Side-chain changes in an antibody Fv against a LytTR family regulator

The target is a LytTR family transcriptional regulator from Bacillota, possibly a single domain of it: MKIKLTQQKEQNEIEVEIKYCEMNNMVNHLVKRLENYCYHICGNDNGRIYKIDVDDIFYIESVDRKTFIYSTKQVFRTEKKLYQILEELKSHDFVQINKSVIVNINVLESMEMLANSRIQVTLQNGEKLNATRTYIPNIKKAFNKEENN

The starting antibody Fv has these heavy (HC) and light (LC) variable domains: VH: DVQLQESGPSLVKPSQTLSLTCSVTGDLIMMRAWSWIRKFPGNRLEYMGFVLLVGKAFYNPSLKSRISITRDTSKNQYYLDLNSVTTEDTATYYCANRSLQYWGQGTLVTVSA VL: DIVLTQSPATLSVTPGNSVSLSCRASQSVGNFLHWYQQKSHESPRLLIKYVSTRVSGIPSRFSGSGSGTDFTLSINSVETEDFGMYFCQQDGIRHSTFGGGTKLEIK

Modelled complex:
Amino acid sequence: MKIKLTQQKEQNEIEVEIKYCEMNNMVNHLVKRLENYCYHICGNDNGRIYKIDVDDIFYIESVDRKTFIYSTKQVFRTEKKLYQILEELKSHDFVQINKSVIVNINVLESMEMLANSRIQVTLQNGEKLNATRTYIPNIKKAFNKEENN
Amino acid sequence: DVQLQESGPSLVKPSQTLSLTCSVTGDLIMMRAWSWIRKFPGNRLEYMGFVLLVGKAFYNPSLKSRISITRDTSKNQYYLDLNSVTTEDTATYYCANRSLQYWGQGTLVTVSA
Amino acid sequence: DIVLTQSPATLSVTPGNSVSLSCRASQSVGNFLHWYQQKSHESPRLLIKYVSTRVSGIPSRFSGSGSGTDFTLSINSVETEDFGMYFCQQDGIRHSTFGGGTKLEIK
């Protein structure tokens, strides 16, 4: 792999161009790594601002109009609303499962069907979250996307 | 009661593909994440990878170019394919759920000419 | 990769005595640290999850402790059925690793 650096003093943002012969897993992996570099979520804890790696997030929850980010390391707060967080994570494997919760699909351990068309998901950290009927289509869409691949 | 059972060849030649099947009873495989683990001679364990409820798989970076984990929900089975094996791949292979609470009995696979 | 270093590699003990097995992580793993037992010709068995939570059916003589990078599995009053291999595991979202193991054997 050859890397070319071109300085342009009026450049406002880093621009990355990938030249390749045919699309393959190595190109896809490189693109995903670059996307992750660009899409960190900021949060705060006791007045300190943190840059949160998306790969460390278990889920995001809105409680009493406050948005909390639950990670492997700690719980952070953000002033952004759930819909803003969902937009920032649209290129990542996150799905909204109820009015208050966006979950990282990559941390799911298991799921169980409940009454009234609800689903309980169990996360890798042992936590259990409920997906509600209105949001089941989001989960089904995720299943259909991966199954068609 | 969730039960897992590995099946497949006990002997594979170098450069071939090692293919194993895990048969699951007592639960539907689409309702859990499932993994493959191996134990080398000398008692070293290696987490090889897992497949999510939605069919997406994650692999140990050291194996990523050679490994594939897939499933067939209609047969309630999931599979390990390991390409281009060498004698270094001789190990006991286990299937398990992602949290490693339920384990198969393990199957010894020897790679030799 | 997160490297888990278990010590000692082999631990000889007389039944009835208590032992402690060490697991050190190359970086913080929070509470995502689990302990397994493997006896000869058996599959691994989960003993302790999330550092200190004993799995249902595991005898109370097994306990886990530690935080961050330093973790300990303790066996109070070792019994003859306890001899075998013990492994620690860290459980990341995308990748998991095992320690090298400690062999617990009769003295």

The site centers on the target's E109–M111 strand, the loop leading into it, and Q124–G126. Helical residues F143 and E146 lie on one flank, and D55, D56, F58 and T72 on the other. Antibody residues are marked HC or LC and numbered sequentially along each chain; unmarked residues belong to the target.

In the starting design, HC M31 and HC A33 pair backbone to backbone with the strand, while CDR-H2 rests against N106 and the F143 helix. CDR-H3 hydrogen-bonds to N106, L108, E109 and Q124, and the light chain covers Q124–G126 and the D55 flank. All structures and binding effects here are calculated and would have to be confirmed by experiment.

The first mutant, LC G30->V/N31->R, is predicted to strengthen binding. Neither original CDR-L1 residue has a steady contact with the target. The valine now lies against K73, while the arginine finds no stable partner. Added packing at the rim is a plausible explanation, although the two effects cannot be separated. This mutant becomes the working design.

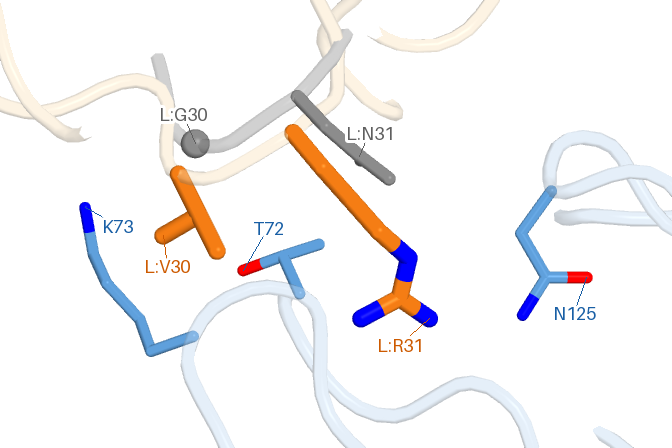
LC G30->V/N31->R near target T72, K73 and N125, with old side chains in gray, new ones in orange and target residues in blue. In every panel, a dashed line is a polar contact in that particular model; a bond that most other predictions lack is treated as absent in the text.

With HC R98->M and LC Y50->W, predicted affinity decreases sharply. HC R98 had hydrogen-bonded to the backbone of N106 and L108, and LC Y50 to that of Q124 and G126. Methionine cannot donate such bonds, and tryptophan places its donor differently on a larger ring. The mutant has no reliable modelled pose, so these explanations rest on the old contacts alone. It is discarded.

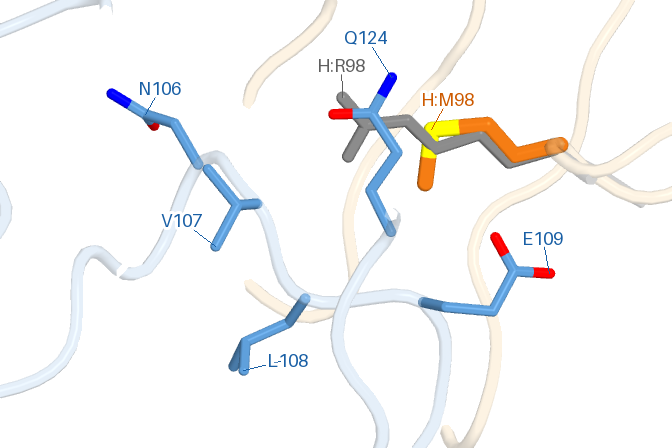
HC R98->M, laid onto the earlier pose, beside target N106, L108, E109 and Q124.

The mutant HC M31->F/L52->N is about equal to the working design by the score. Phenylalanine keeps both the backbone pairing and the packing with M111, as is reasonable for a bond that needs no particular side chain. Asparagine trades leucine's packing on N106 for a hydrogen bond. Meanwhile HC R98 loses its bonds to the target backbone and HC V54 leaves E146, so gains and losses may cancel. Neither change is kept.

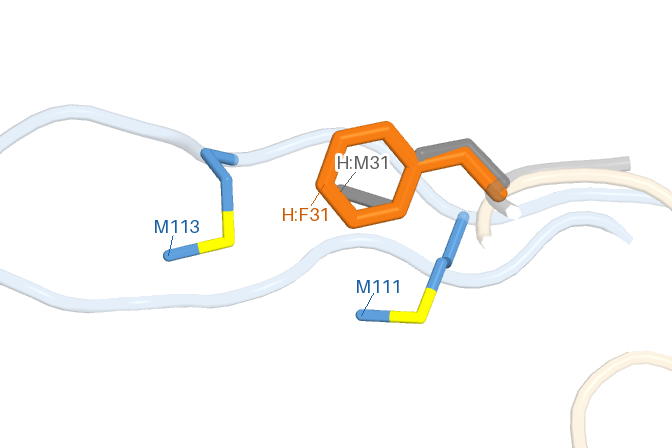
HC M31->F beside target M111 and M113.

LC Y50->E/G92->A is predicted to weaken binding greatly. No dependable pose emerges. In the working design, the CDR-L2 tyrosine covers N125 and G126, and the backbone of LC G92 bonds to Q124. Glutamate has neither the ring nor a donor for backbone carbonyls, and alanine might crowd or reshape CDR-L3. Either could be responsible, and both are dropped.

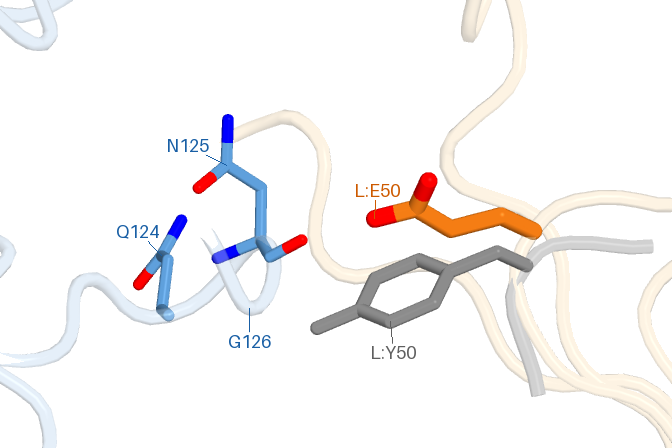
LC Y50->E beside target Q124, N125 and G126.

Predicted affinity increases with HC V54->T/S99->A. Valine had touched I105, F143 and E146, whereas the similarly shaped threonine holds only F143 in this model. Alanine gives up serine's side-chain hydrogen bond to E109, but keeps the backbone bond and packs against that residue. The contacts do not readily explain the gain, though they suggest the serine hydroxyl is dispensable. Both changes enter the working design.

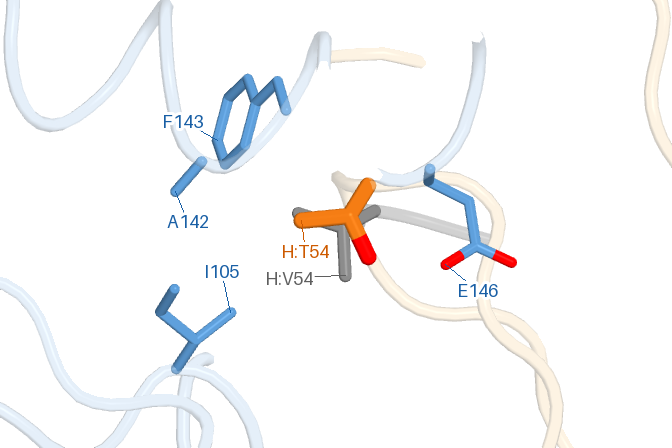
HC V54->T beside target I105, F143 and E146.

HC L53->F/G55->A is inferior by the score. The leucine sits among L108, S110, M111 and F143, and phenylalanine retains these neighbors while adding E109. However, HC R32 loses S110, and the alanine lacks even glycine's glancing contact with E146. The ring may be too bulky, or the loop may need glycine's flexibility. Touching more residues need not mean fitting better, and the working design stands.

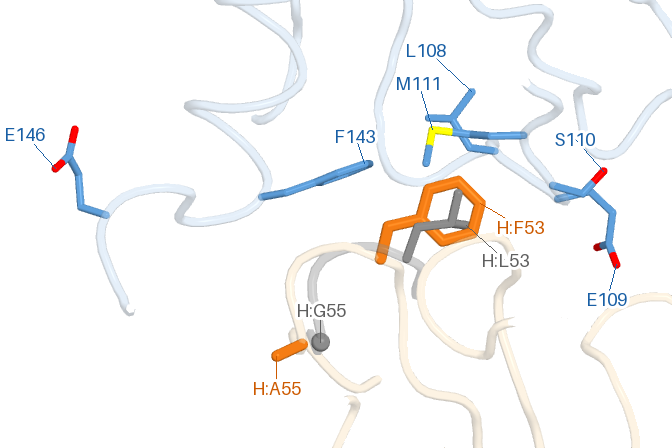
HC L53->F/G55->A among target L108, S110, M111, F143 and E146.

Combining HC T54->V with LC Y50->T is predicted to weaken binding. The restored valine regains I105 and E146, and HC A33 and HC R98 add packing on E109 and Q124, respectively. The short LC threonine, however, only grazes N125 and loses tyrosine's bonds to the Q124 and G126 backbone. That loss is the likelier cause, although the valine may contribute. The pair is set aside.

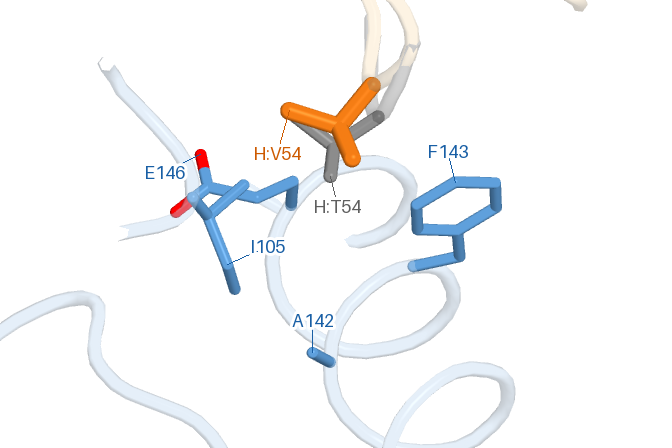
HC T54->V beside target I105, F143 and E146.

For HC A33->R/L52->S/R98->T, predicted affinity decreases steeply. The new arginine keeps the backbone pairing with E109, forms a salt bridge to it, and bonds to the L108 backbone. Yet threonine lacks the old CDR-H3 arginine's bonds to N106 and L108, and serine scarcely reaches N106. HC L53 also slips off S110, and LC I93 off N106. An arginine supplied from CDR-H1 evidently cannot offset the combined disruption, and none of these changes is retained.

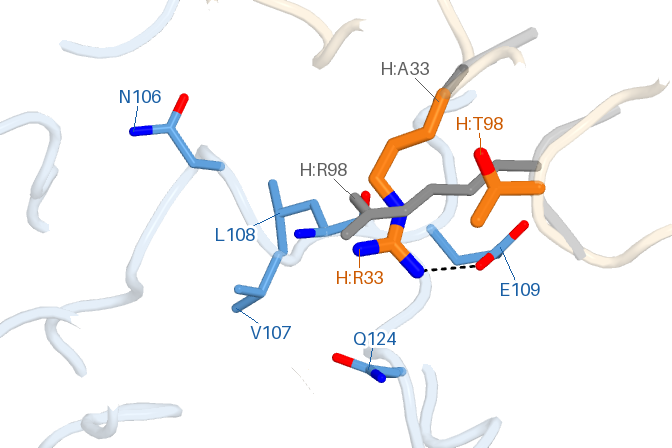
HC A33->R/R98->T beside target N106, L108, E109 and Q124.

The mutant carrying HC L52->K and LC F32->Y/T53->E is superior by the score. Lysine hydrogen-bonds to N106, where leucine only packed. Tyrosine stays on N125 and exchanges packing on F58 and T72 for a bond to the T72 backbone, while LC position 53 has no steady contact before or after. Nearby, HC K56 switches its salt bridge from D93 to E146, HC T54 reaches E146, and HC R98 pairs with E109, although HC F58 leaves N106 and HC N97 loses its bond to E109. The new polar network may account for the gain. All three changes are carried forward.

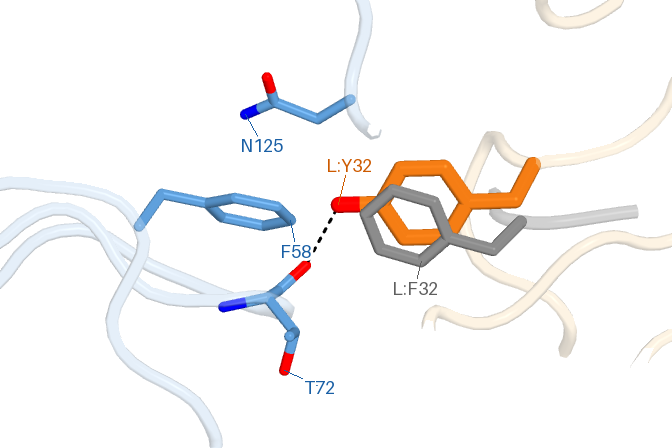
LC F32->Y beside target F58, T72 and N125.

HC A33->K with LC I93->S is far inferior by the score. The model cannot place this mutant with confidence. Lysine puts a long, charged side chain where a small alanine pairs with the E109 backbone, and serine removes the nonpolar bulk that lay against F58, T72 and V107. Crowding, lost packing or both could be at work. The working design is unchanged.

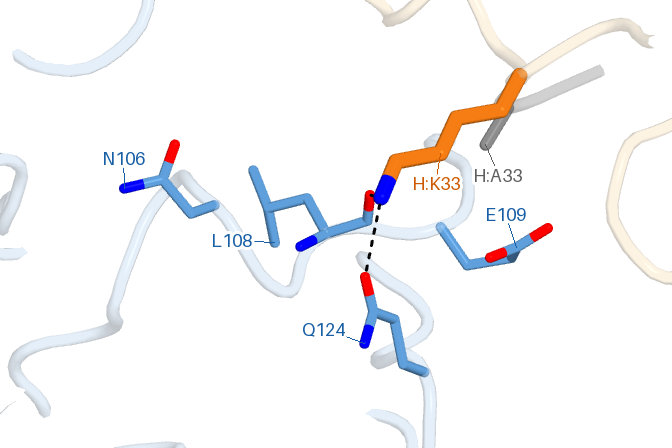
HC A33->K near target N106, L108, E109 and Q124.

A large decrease in predicted affinity follows HC K52->D with LC I93->F. Aspartate loses the hydrogen bond to N106 and only brushes it and I105. The salt bridges from HC K56 to E146 and HC R98 to E109 disappear, and the older contacts with D93, N106 and E109 return. Phenylalanine lies against D55 and V107, away from F58 and T72. A short, negative side chain may suit this acidic neighborhood poorly, but this mutant alone cannot apportion the loss. It is not adopted.

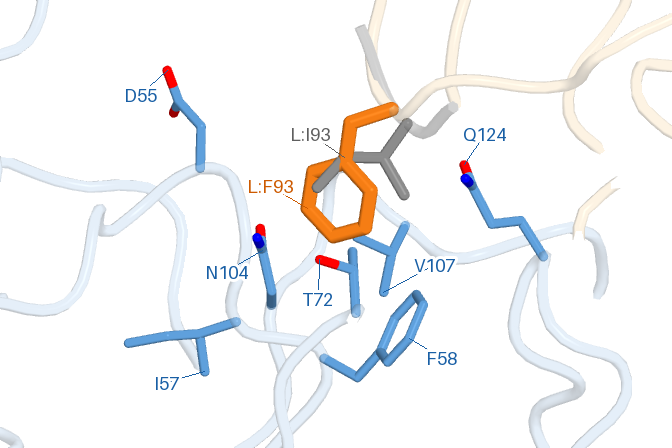
LC I93->F, with the old binder laid onto the new pose, near target D55, F58, T72 and V107.

The changes HC T54->S and LC R31->Y/Y50->E are together predicted to weaken binding severely. In the current working design, HC T54 packs on I105, F143 and E146, and both LC R31 and LC Y50 bond to the N125 backbone. Serine, lacking threonine's methyl group, only skims its neighbors. The tyrosine at LC 31 finds no steady partner, and glutamate hardly meets N125 or G126. HC K56 also loses E146. Contacts thus thin out on both sides of the site, and the mutant is rejected.

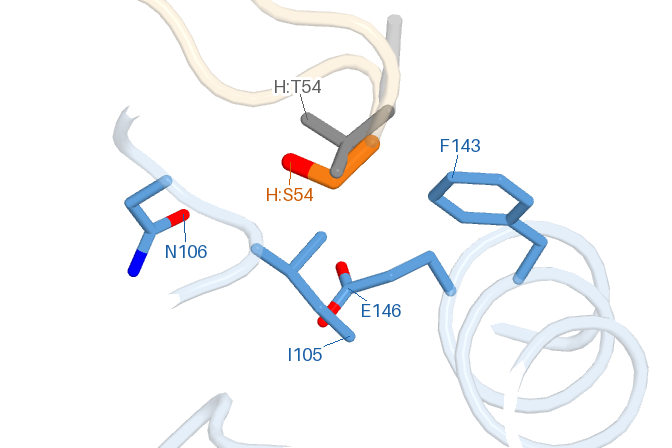
HC T54->S beside target I105, N106, F143 and E146.

With LC Y32->F/I93->F, predicted affinity increases. Restoring phenylalanine at LC 32 removes the bond to T72 but preserves packing on N125. The ring at LC 93 now keeps isoleucine's contacts with F58 and T72 and reaches Q124 and N125 in place of V107. LC R94 gains a bond to the D55 backbone, and HC K52 packs on N106. The same ring sat differently alongside HC D52 and LC Y32, so its value probably depends on its companions. This becomes the working design.

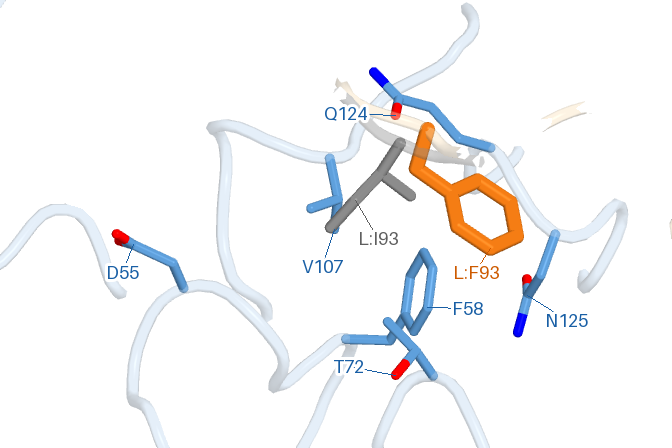
LC I93->F among target F58, T72, V107, Q124 and N125.

The mutant HC F50->P/L53->Y with LC Y50->F is much inferior by the score. The pose shifts. Proline loses a marginal contact with Q124 and may distort the start of CDR-H2. Tyrosine at HC 53 holds only F143, abandoning leucine's contacts along L108–M111. The LC phenylalanine packs on N125 and G126 but has no hydroxyl to bond to their backbone. HC K52 also loses N106, and HC R98 its bond to Q124. No single cause can be picked out, and the changes are discarded.

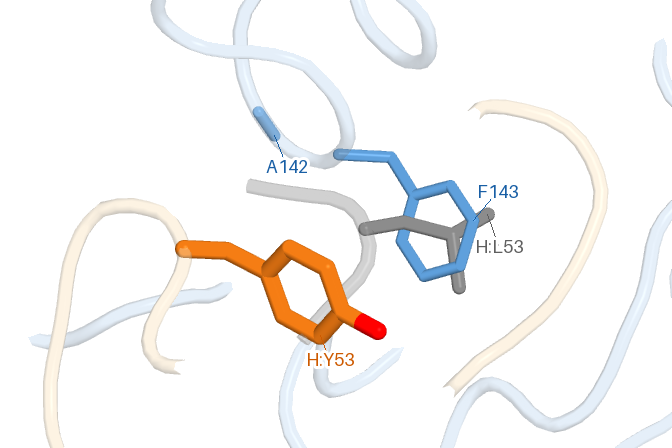
HC L53->Y, with the old binder laid onto the new pose, beside target A142 and F143.

The best design overall carries HC L52->K/V54->T/S99->A and LC G30->V/N31->R/T53->E/I93->F. It is far superior to the start by the score, and its interface is predicted with confidence.

Its sequences are: VH: DVQLQESGPSLVKPSQTLSLTCSVTGDLIMMRAWSWIRKFPGNRLEYMGFVKLTGKAFYNPSLKSRISITRDTSKNQYYLDLNSVTTEDTATYYCANRALQYWGQGTLVTVSA VL: DIVLTQSPATLSVTPGNSVSLSCRASQSVVRFLHWYQQKSHESPRLLIKYVSERVSGIPSRFSGSGSGTDFTLSINSVETEDFGMYFCQQDGFRHSTFGGGTKLEIK

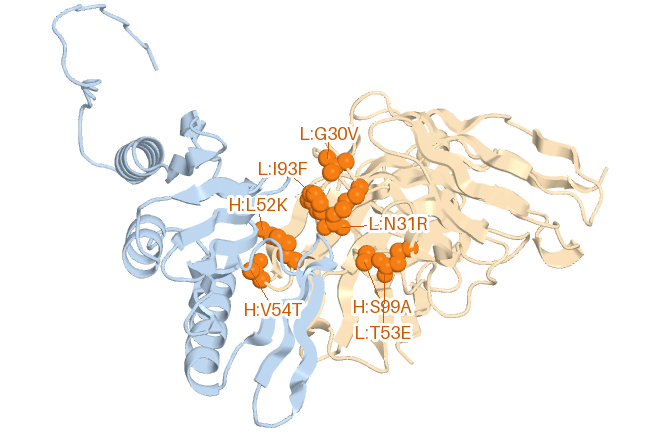
The final complex, with the target in pale blue, the binder in pale orange and side chains that differ from the start as orange spheres.

Because every mutant combines changes, the preferences at single positions remain inferences. The predictions favor a heavy chain that pairs with the target strand through the backbones of HC M31 and HC A33, and that meets E109 with HC R98 and the small HC A99. In CDR-H2, they favor lysine at HC 52 for N106, leucine at HC 53 between the strand and F143, and threonine at HC 54 against the helix. In the light chain, they favor LC Y50 and LC R31 as donors to the backbone around N125, and nonpolar rings at LC 32 and LC 93 to cover N125, F58 and T72. LC R94 supplies a positive charge beside D55 and D56.

The predictions disfavor replacing HC R98 or LC Y50, since every mutant that does so is inferior by the score. The same caution applies to long basic residues at HC 33, aromatic rings at HC 53, serine or aspartate at HC 52, and serine at HC 54 or LC 93.